Substitutions in a minibinder against riboflavin synthase

The binder covers a largely hydrophobic face of a helix near the C-terminus of riboflavin synthase from Gammaproteobacteria, together with an adjacent loop and strand. The structures are computed, and each effect on binding is a prediction drawn from the modelled interface rather than a measurement.

Target sequence: MFTGIVQGTAEAVSILEKKDFRTHTIRMPEDQLSGLEPGASVAHNGCCLTVVSMEDDLVSFDLMQETLRITNLGELVTGDRVNFERAAKFGDEIGGHQMSGHIICTAEVTRVIDSENNRQVWFRMPSDLMKYVFTKGYIGIDGISLTIGDVDNDEFNVNLIPETLTRTNMSARQQGDRVNIEIDPQTQAIVDTVERVLNNRNK

Starting binder sequence: GEEEIEEIVEQFPESAKEPVREVLEAVLGPPGENDHERALDGARKLYRESQLAALKLLYYLVKEFGVDDEPLEAIEERIKAYQ

The two are predicted to dock like this:
Amino acid sequence: MFTGIVQGTAEAVSILEKKDFRTHTIRMPEDQLSGLEPGASVAHNGCCLTVVSMEDDLVSFDLMQETLRITNLGELVTGDRVNFERAAKFGDEIGGHQMSGHIICTAEVTRVIDSENNRQVWFRMPSDLMKYVFTKGYIGIDGISLTIGDVDNDEFNVNLIPETLTRTNMSARQQGDRVNIEIDPQTQAIVDTVERVLNNRNK
Amino acid sequence: GEEEIEEIVEQFPESAKEPVREVLEAVLGPPGENDHERALDGARKLYRESQLAALKLLYYLVKEFGVDDEPLEAIEERIKAYQ
């Protein structure tokens, strides 16, 4: 389980290609290694991955073909930085909103508008997912718990404050980049339930 | 009917009553032309107003209509996390 409170960024230092999967090795900050063991879950740009091995500050993860296809991790190259978050333990408090670490799609950055204390980023999503996207709702973007700003057809924006820009890779995102999307599970549950109730009532 | 809707609505905080009523009128009331959009708009407004109230409405809908995609126990655990 994840909260969308990104703990920092980590550099991809090695990408080992294998048939139908990859092993990614990232360098994690030393202060984030305490208690981390093989078998632990760590989100990479919001995608839940499992530690397979460690050597000092180098932590390795296996990524299956489906993960590489669905997420922006398939486009990762050595030198890129990913947002990371270690999984919360059962019973831990939730800071942002409750997130599963399962990415449903990627979205394209369509516009970036910078100002003195804000970065507004616009994204385009598949139209069939827009029913879950509404002003002041929650969304996970590259593992960051964010509040949705404006919505326009198949696009929406978020506004990023300096703290988020310092802690995450969103400061580096530009038009054309793809980001991982997790729909807010609570939003999805209530929207899907309301639709199901309506569909069963008269059909 | 309308009496049942108001009994349920009264169980919610004042700020959540209108969005809850919008959802319940769409799903329990006479079929209308825009029930789907009205129900979704109500649900979205409710969630923005109070995540706890939205979870309680979700619990009611799952229990009342037998839509089994999410176990009632999981919804209850999320409600407890807010309290």
């Amino acid at each position: 389980m994840f909260t969308g409170i990104v703990q920092g960024t980590a550099e991809a230092v090695s990408i080992l290609e294998k048939k139908d999967f990859r092993t990614h090795t990232i360098r994690m900050p030393e202060d984030q290694l305490s208690g981390l063991e093989p078998g632990a879950s760590v989100a990479h740009n919001g995608c839940c991955l499992t530690v397979v091995s460690m050597e000092d500050d180098l932590v390795s993860f296996d990524l299956m073909q489906e993960t590489l296809r669905i997420t922006n991790l398939g486009e990762l190259v050595t030198g890129d930085r990913v947002n990371f978050e270690r999984a919360a333990k059962f019973g831990d408090e939730i800071g942002g909103h409750q997130m599963s670490g399962h990415i449903i799609c990627t979205a394209e950055v369509t516009r970036v508008i910078d100002s003195e204390n804000n970065r507004q980023v616009w994204f385009r999503m598949p139209s069939d997912l827009m029913k879950y996207v509404f002003t002041k709702g929650y969304i996970g973007i590259d593992g960051i718990s964010l509040t949705i700003g404006d919505v326009d057809n198949d696009e929406f924006n978020v506004n990023l404050i300096p703290e988020t820009l310092t802690r995450t890779n969103m400061s580096a995102r530009q038009q054309g980049d793809r980001v991982n999307i997790e729909i807010d599970p609570q939003t999805q549950a209530i929207v899907d339930t309301v639709e199901r109730v309506l569909n069963n009532r008269n059909k | 009917g309308e009496e049942e809707i108001e009994e349920i609505v009264e169980q919610f905080p004042e700020s959540a009553k209108e969005p809850v009523r919008e959802v319940l009128e769409a799903v329990l009331g006479p079929p209308g032309e825009n029930d789907h959009e009205r129900a979704l708009d109500g649900a979205r407004k409710l969630y923005r107003e109070s995540q706890l109230a939205a979870l309680k409405l979700l619990y009611y809908l799952v229990k009342e209509f037998g839509v089994d995609d999410e176990p009632l126990e999981a919804i209850e655990e999320r409600i407890k996390a807010y309290q």

The binder has 83 residues, and every residue numbered 130 or higher belongs to the target. The target helix presents I190, V191, V194, V197 and L198, bordered by charged E195, R196 and R201, while the loop contributes F134. Binder helices 2, 3 and 4 cover this surface. Each trial is compared with the baseline, the best design so far, which is initially the starting sequence.

In the first trial, mutant L40I is predicted to preserve binding. Leucine 40, in binder helix 3, rests against target V191 and V194, and isoleucine keeps both contacts while also reaching E195. Either branched hydrophobic side chain appears to suit this patch, and the baseline stands.

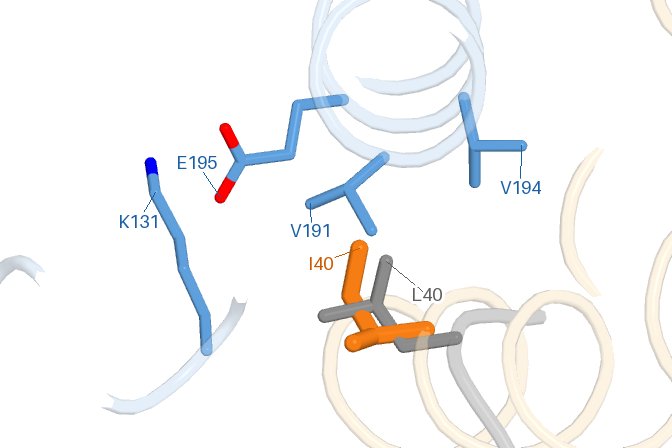
L40I beside target K131, V191, V194 and E195, with the old side chain in gray, the new one in orange and target residues in blue. The close-ups each come from a single predicted structure, whose polar contacts are dashed; a bond that most other predictions lack is treated as absent in the text.

For L58K+R78M, the computed consequence for complex formation is no difference. Leucine 58 in helix 4 lies on target I190 and T193. Lysine gives up I190 and hydrogen-bonds to T193, but brings a positive charge near R196, so gains and costs may cancel. In helix 5, R78 only grazes Q186, and methionine makes no lasting contact. Neither substitution is retained.

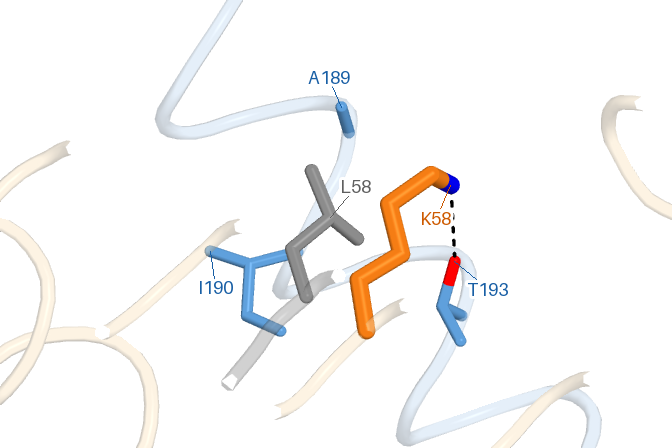
L58K with target A189, I190 and T193.

Given D35E, the model expects unaltered binding. The longer acid in helix 3 keeps the salt bridge to target R201 and adds contact with L198 and a hydrogen bond to N202, while binder R48 loses its bond to the T135 backbone. The shared negative charge seems more relevant than length, and D35 stays.

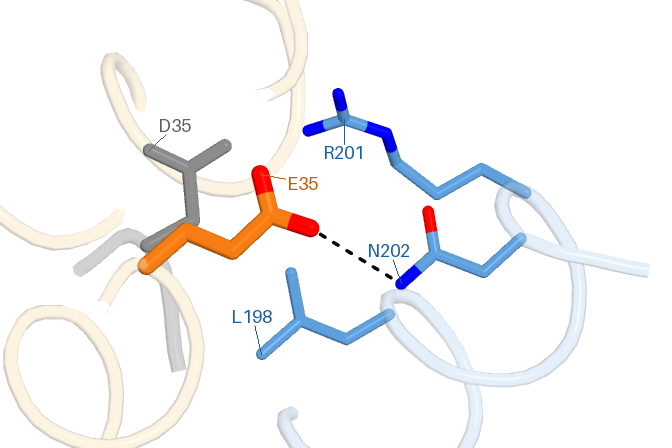
D35E with target L198, R201 and N202.

L40R+E70L is expected to weaken binding. The model cannot place this binder reliably, so no new contacts can be read. Arginine would put a charge against target V191 and V194, a plausible cost, whereas loop residue E70 only brushes A189 in the baseline. The two effects are not separated, and the pair is dropped.

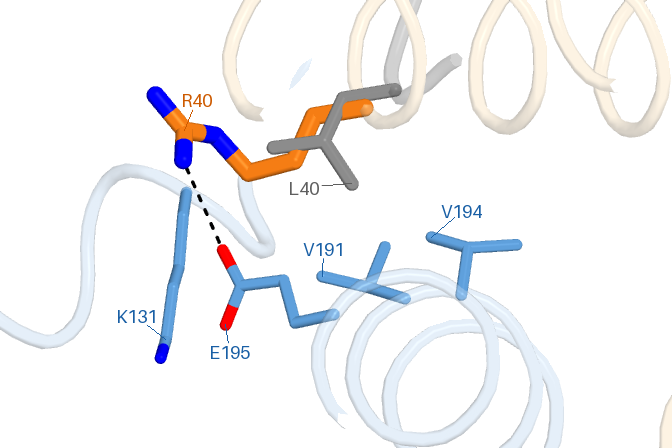
L40R with target K131, V191, V194 and E195.

As for L58I+E70A, the binder is predicted to bind about as well as before. Isoleucine covers target I190 and T193 as leucine does, and position 70 remains marginal, with alanine just reaching R196. The baseline is kept, and the glutamate at 70 appears dispensable.

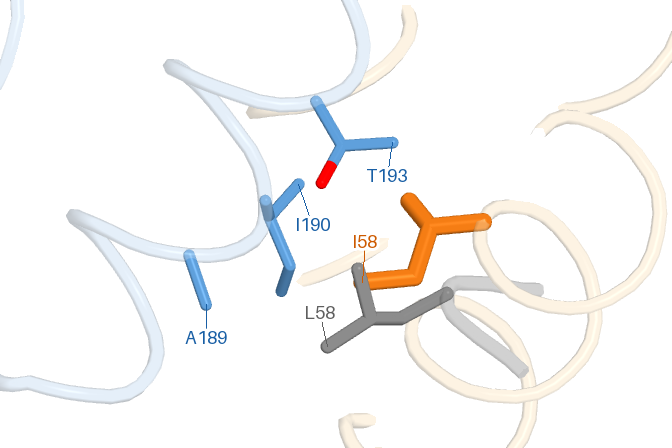
L58I with target A189, I190 and T193.

Mutant Q51K also preserves modelled binding. Glutamine 51 in helix 4 makes only glancing contact with target Y138 and Q186. Lysine lies against the aromatic Y138, but this brings no evident benefit and is not carried forward.

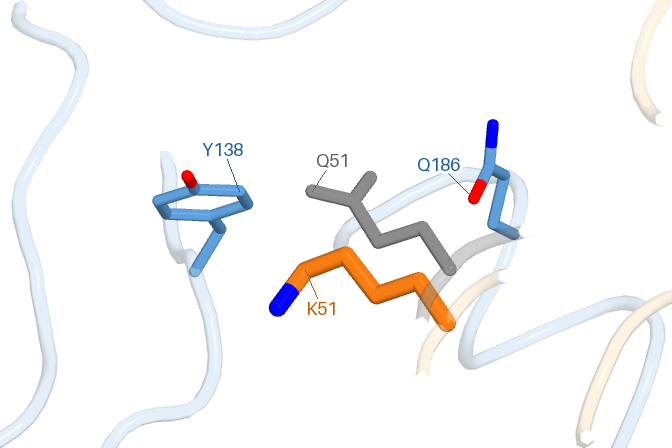
Q51K with target Y138 and Q186.

The predicted consequence of L40M+F65L is a loss of binding. The baseline has L40 on target V191 and V194, and F65 of helix 4 on V197, but the variant yields no dependable arrangement of the complex. A more flexible methionine or a smaller, nonaromatic leucine could loosen the hydrophobic fit, although neither can be singled out. Both are discarded.

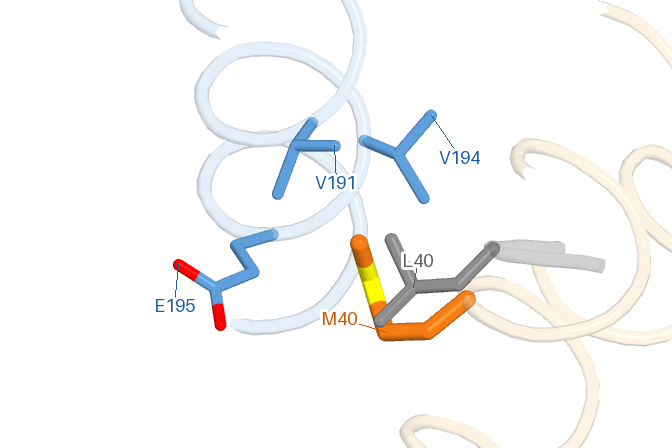
L40M with target V191, V194 and E195.

Given V23L, binding is expected to be unaltered. Valine and leucine at this helix 2 position both sit at the limit of contact with target V194, so the extra carbon seems to cover little new surface. The baseline keeps valine.

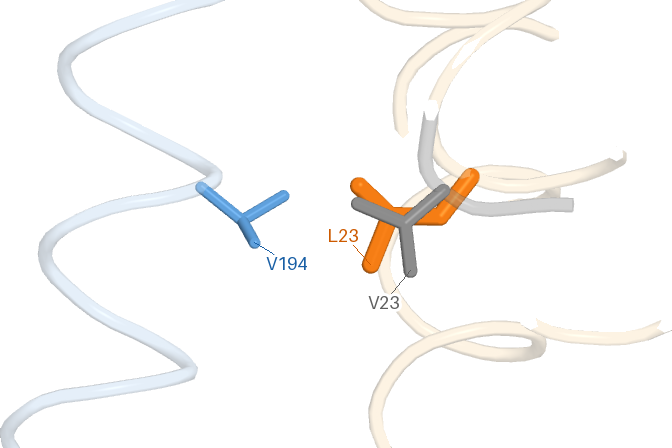
V23L with target V194.

R44K is expected to improve binding, and this design becomes the baseline. In helix 3, lysine hydrogen-bonds to the backbone of target K131 and lies against F134, just as arginine does. The charge is also conserved, and the contacts do not explain the gain.

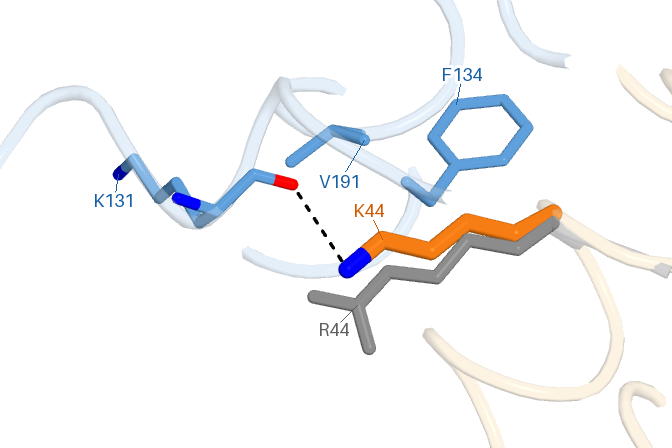
R44K with target K131, F134 and V191.

With A43V+L58R, the binder ends up binding better in the model, and both substitutions are carried forward. Alanine 43 in helix 3 scarcely reaches target I190 and V194, whereas valine packs against both and against F134, apparently filling space between the target's helix and loop. Arginine 58 keeps leucine's contacts with A189, I190 and T193 and adds a hydrogen bond to T193. Binder Y47 gains a bond to T187 but leaves Q186, L40 leaves V194, and K44 loses its bond to K131. The gain belongs to the pair.

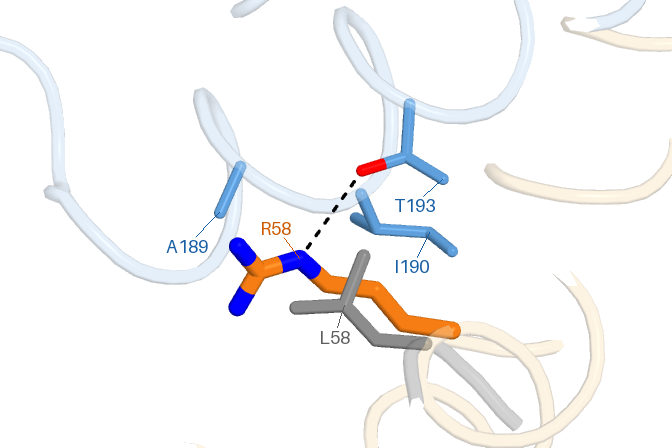
L58R with target A189, I190 and T193.

Mutant V27I leaves predicted binding intact. Both residues pack from helix 2 onto target V197 and L198, and both make a backbone hydrogen bond with R201. The added methyl group finds no new partner, and the baseline is unchanged.

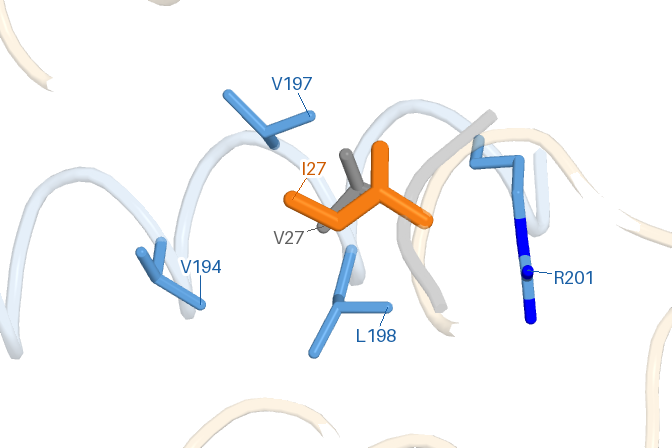
V27I with target V194, V197, L198 and R201.

For V27L+R48E, the computed consequence is a gain, and the pair enters the baseline. Leucine 27 keeps valine's contacts with target V197, L198 and R201. In helix 3, R48 by now has only a faint contact with T135, while glutamate settles against K136. An acid should suit a neighboring lysine better than arginine does, although no salt bridge is seen and leucine may also contribute.

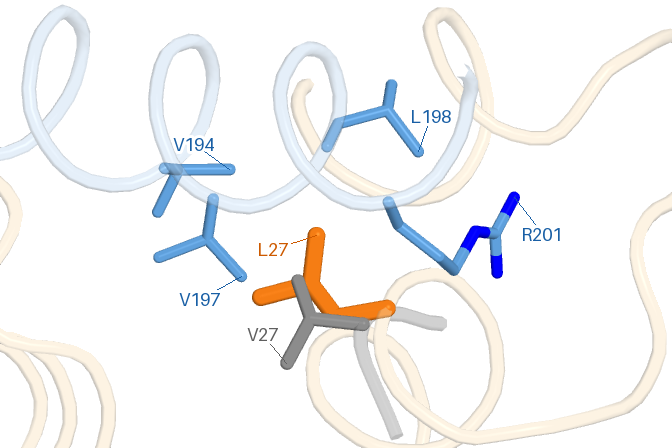
V27L with target V194, V197, L198 and R201.

Given A39N+Y47F, the model expects greatly diminished binding, and the pair is rejected. Tyrosine 47 in helix 3 lies against target F134, G137 and T187 and hydrogen-bonds to D184 and T187. Phenylalanine cannot make those bonds, and contacts F134, Q186, T187 and I190 instead. Asparagine 39, in the same helix, presses a polar amide against hydrophobic V194, which alanine hardly reaches. Either the missing hydroxyl or the poorly matched amide could account for the loss.

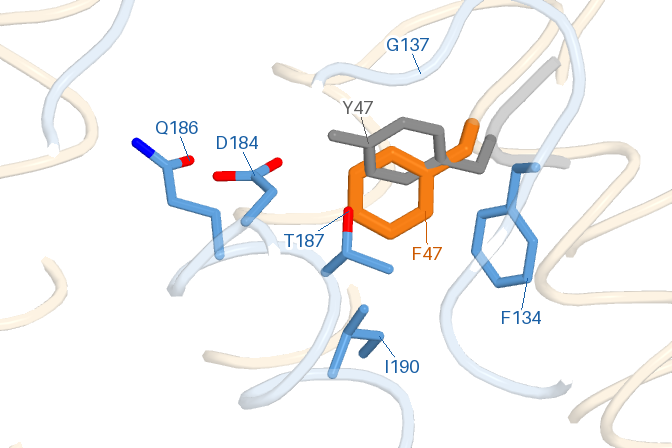
Y47F with target F134, G137, D184, Q186, T187 and I190.

L28I+V43A is expected to weaken binding and is not kept. Position 28 in helix 2 goes from a slight contact with target R201 to no stable one. Alanine 43 gives up F134 and only skims I190 and V194, while binder Y47 loses packing on T187 and Y82 loses its bond to Q186. Together with the earlier gain, this suggests that valine's bulk is useful, though neither trial changes position 43 alone.

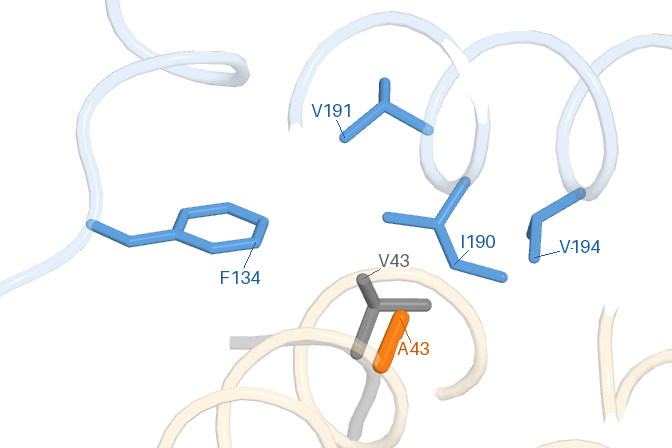
V43A with target F134, I190, V191 and V194.

As for L27I+R58V, modelled binding ends up about the same, and the baseline stands. Isoleucine 27 reproduces leucine's contacts. Valine 58 keeps target I190 and T193 but loses A189 and the hydrogen bond to T193. Elsewhere, binder K44 engages M130 and K131 and L55 meets Q186, while V43 leaves F134 and V194 and Y47 loses its bond to D184. Arginine therefore seems nonessential at position 58.

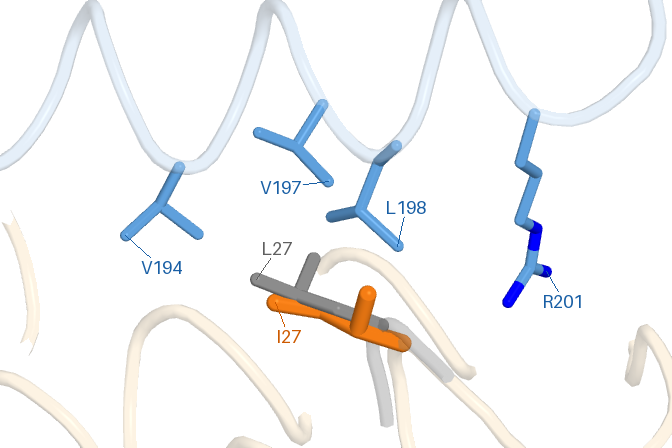
L27I with target V194, V197, L198 and R201.

Mutant K44R+Y82T shows enhanced predicted binding and becomes the baseline. The restored arginine lies on target F134 as lysine does. In helix 5, threonine loses the hydrogen bond from Y82 to Q186 and remains only loosely in touch with it. Binder Y47 also loses its bonds to D184 and T187 and its packing on T187. These losses do not explain the improvement, but they caution against blaming the earlier A39N+Y47F result on hydrogen bonds alone.

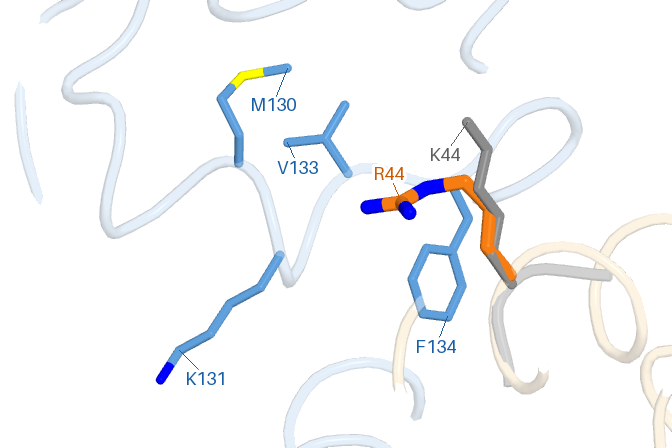
K44R with target M130, K131, V133 and F134.

This last baseline is the best design overall. It differs from the start by V27L+A43V+R48E+L58R+Y82T, has a confidently modelled interface, and is predicted to bind far better.

Final binder sequence: GEEEIEEIVEQFPESAKEPVREVLEALLGPPGENDHERALDGVRKLYEESQLAALKLRYYLVKEFGVDDEPLEAIEERIKATQ

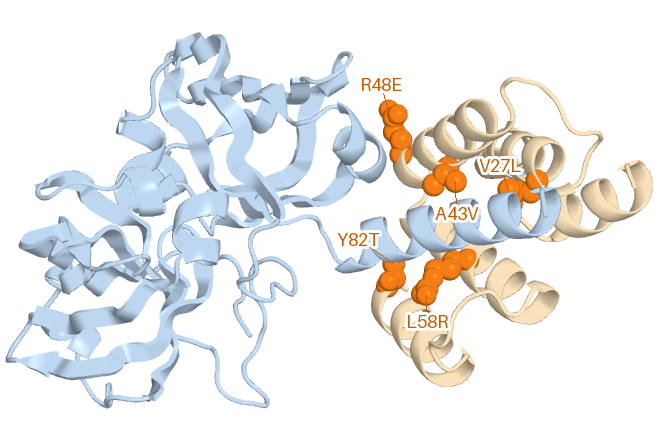
The whole final complex, with the target in pale blue, the binder in pale orange and side chains that differ from the start as orange spheres.

The predictions favor continuous hydrophobic cover of target F134, I190, V194, V197 and L198. Binder L27, V43, Y47, L55, L61, F65 and V67 supply it, with valine apparently preferable to alanine at 43 and tyrosine the safer choice at 47. Position 27 accepts valine, isoleucine or leucine, and position 40 accepts leucine or isoleucine. Position 58 tolerates aliphatic or long basic side chains against T193, and position 44 takes either arginine or lysine against F134.

At the rim, the favored design places acids beside the target's basic residues, with D35 at R201, D68 at R196 and E48 at K136, while H36 hydrogen-bonds to E195. Extra peripheral contacts alone bring little predicted benefit. The combinations to avoid are those that put polar or charged groups on the hydrophobic face, remove the Y47 hydroxyl, or reshape or shrink the packing at 40, 43 and 65, although each of these warnings rests on paired substitutions.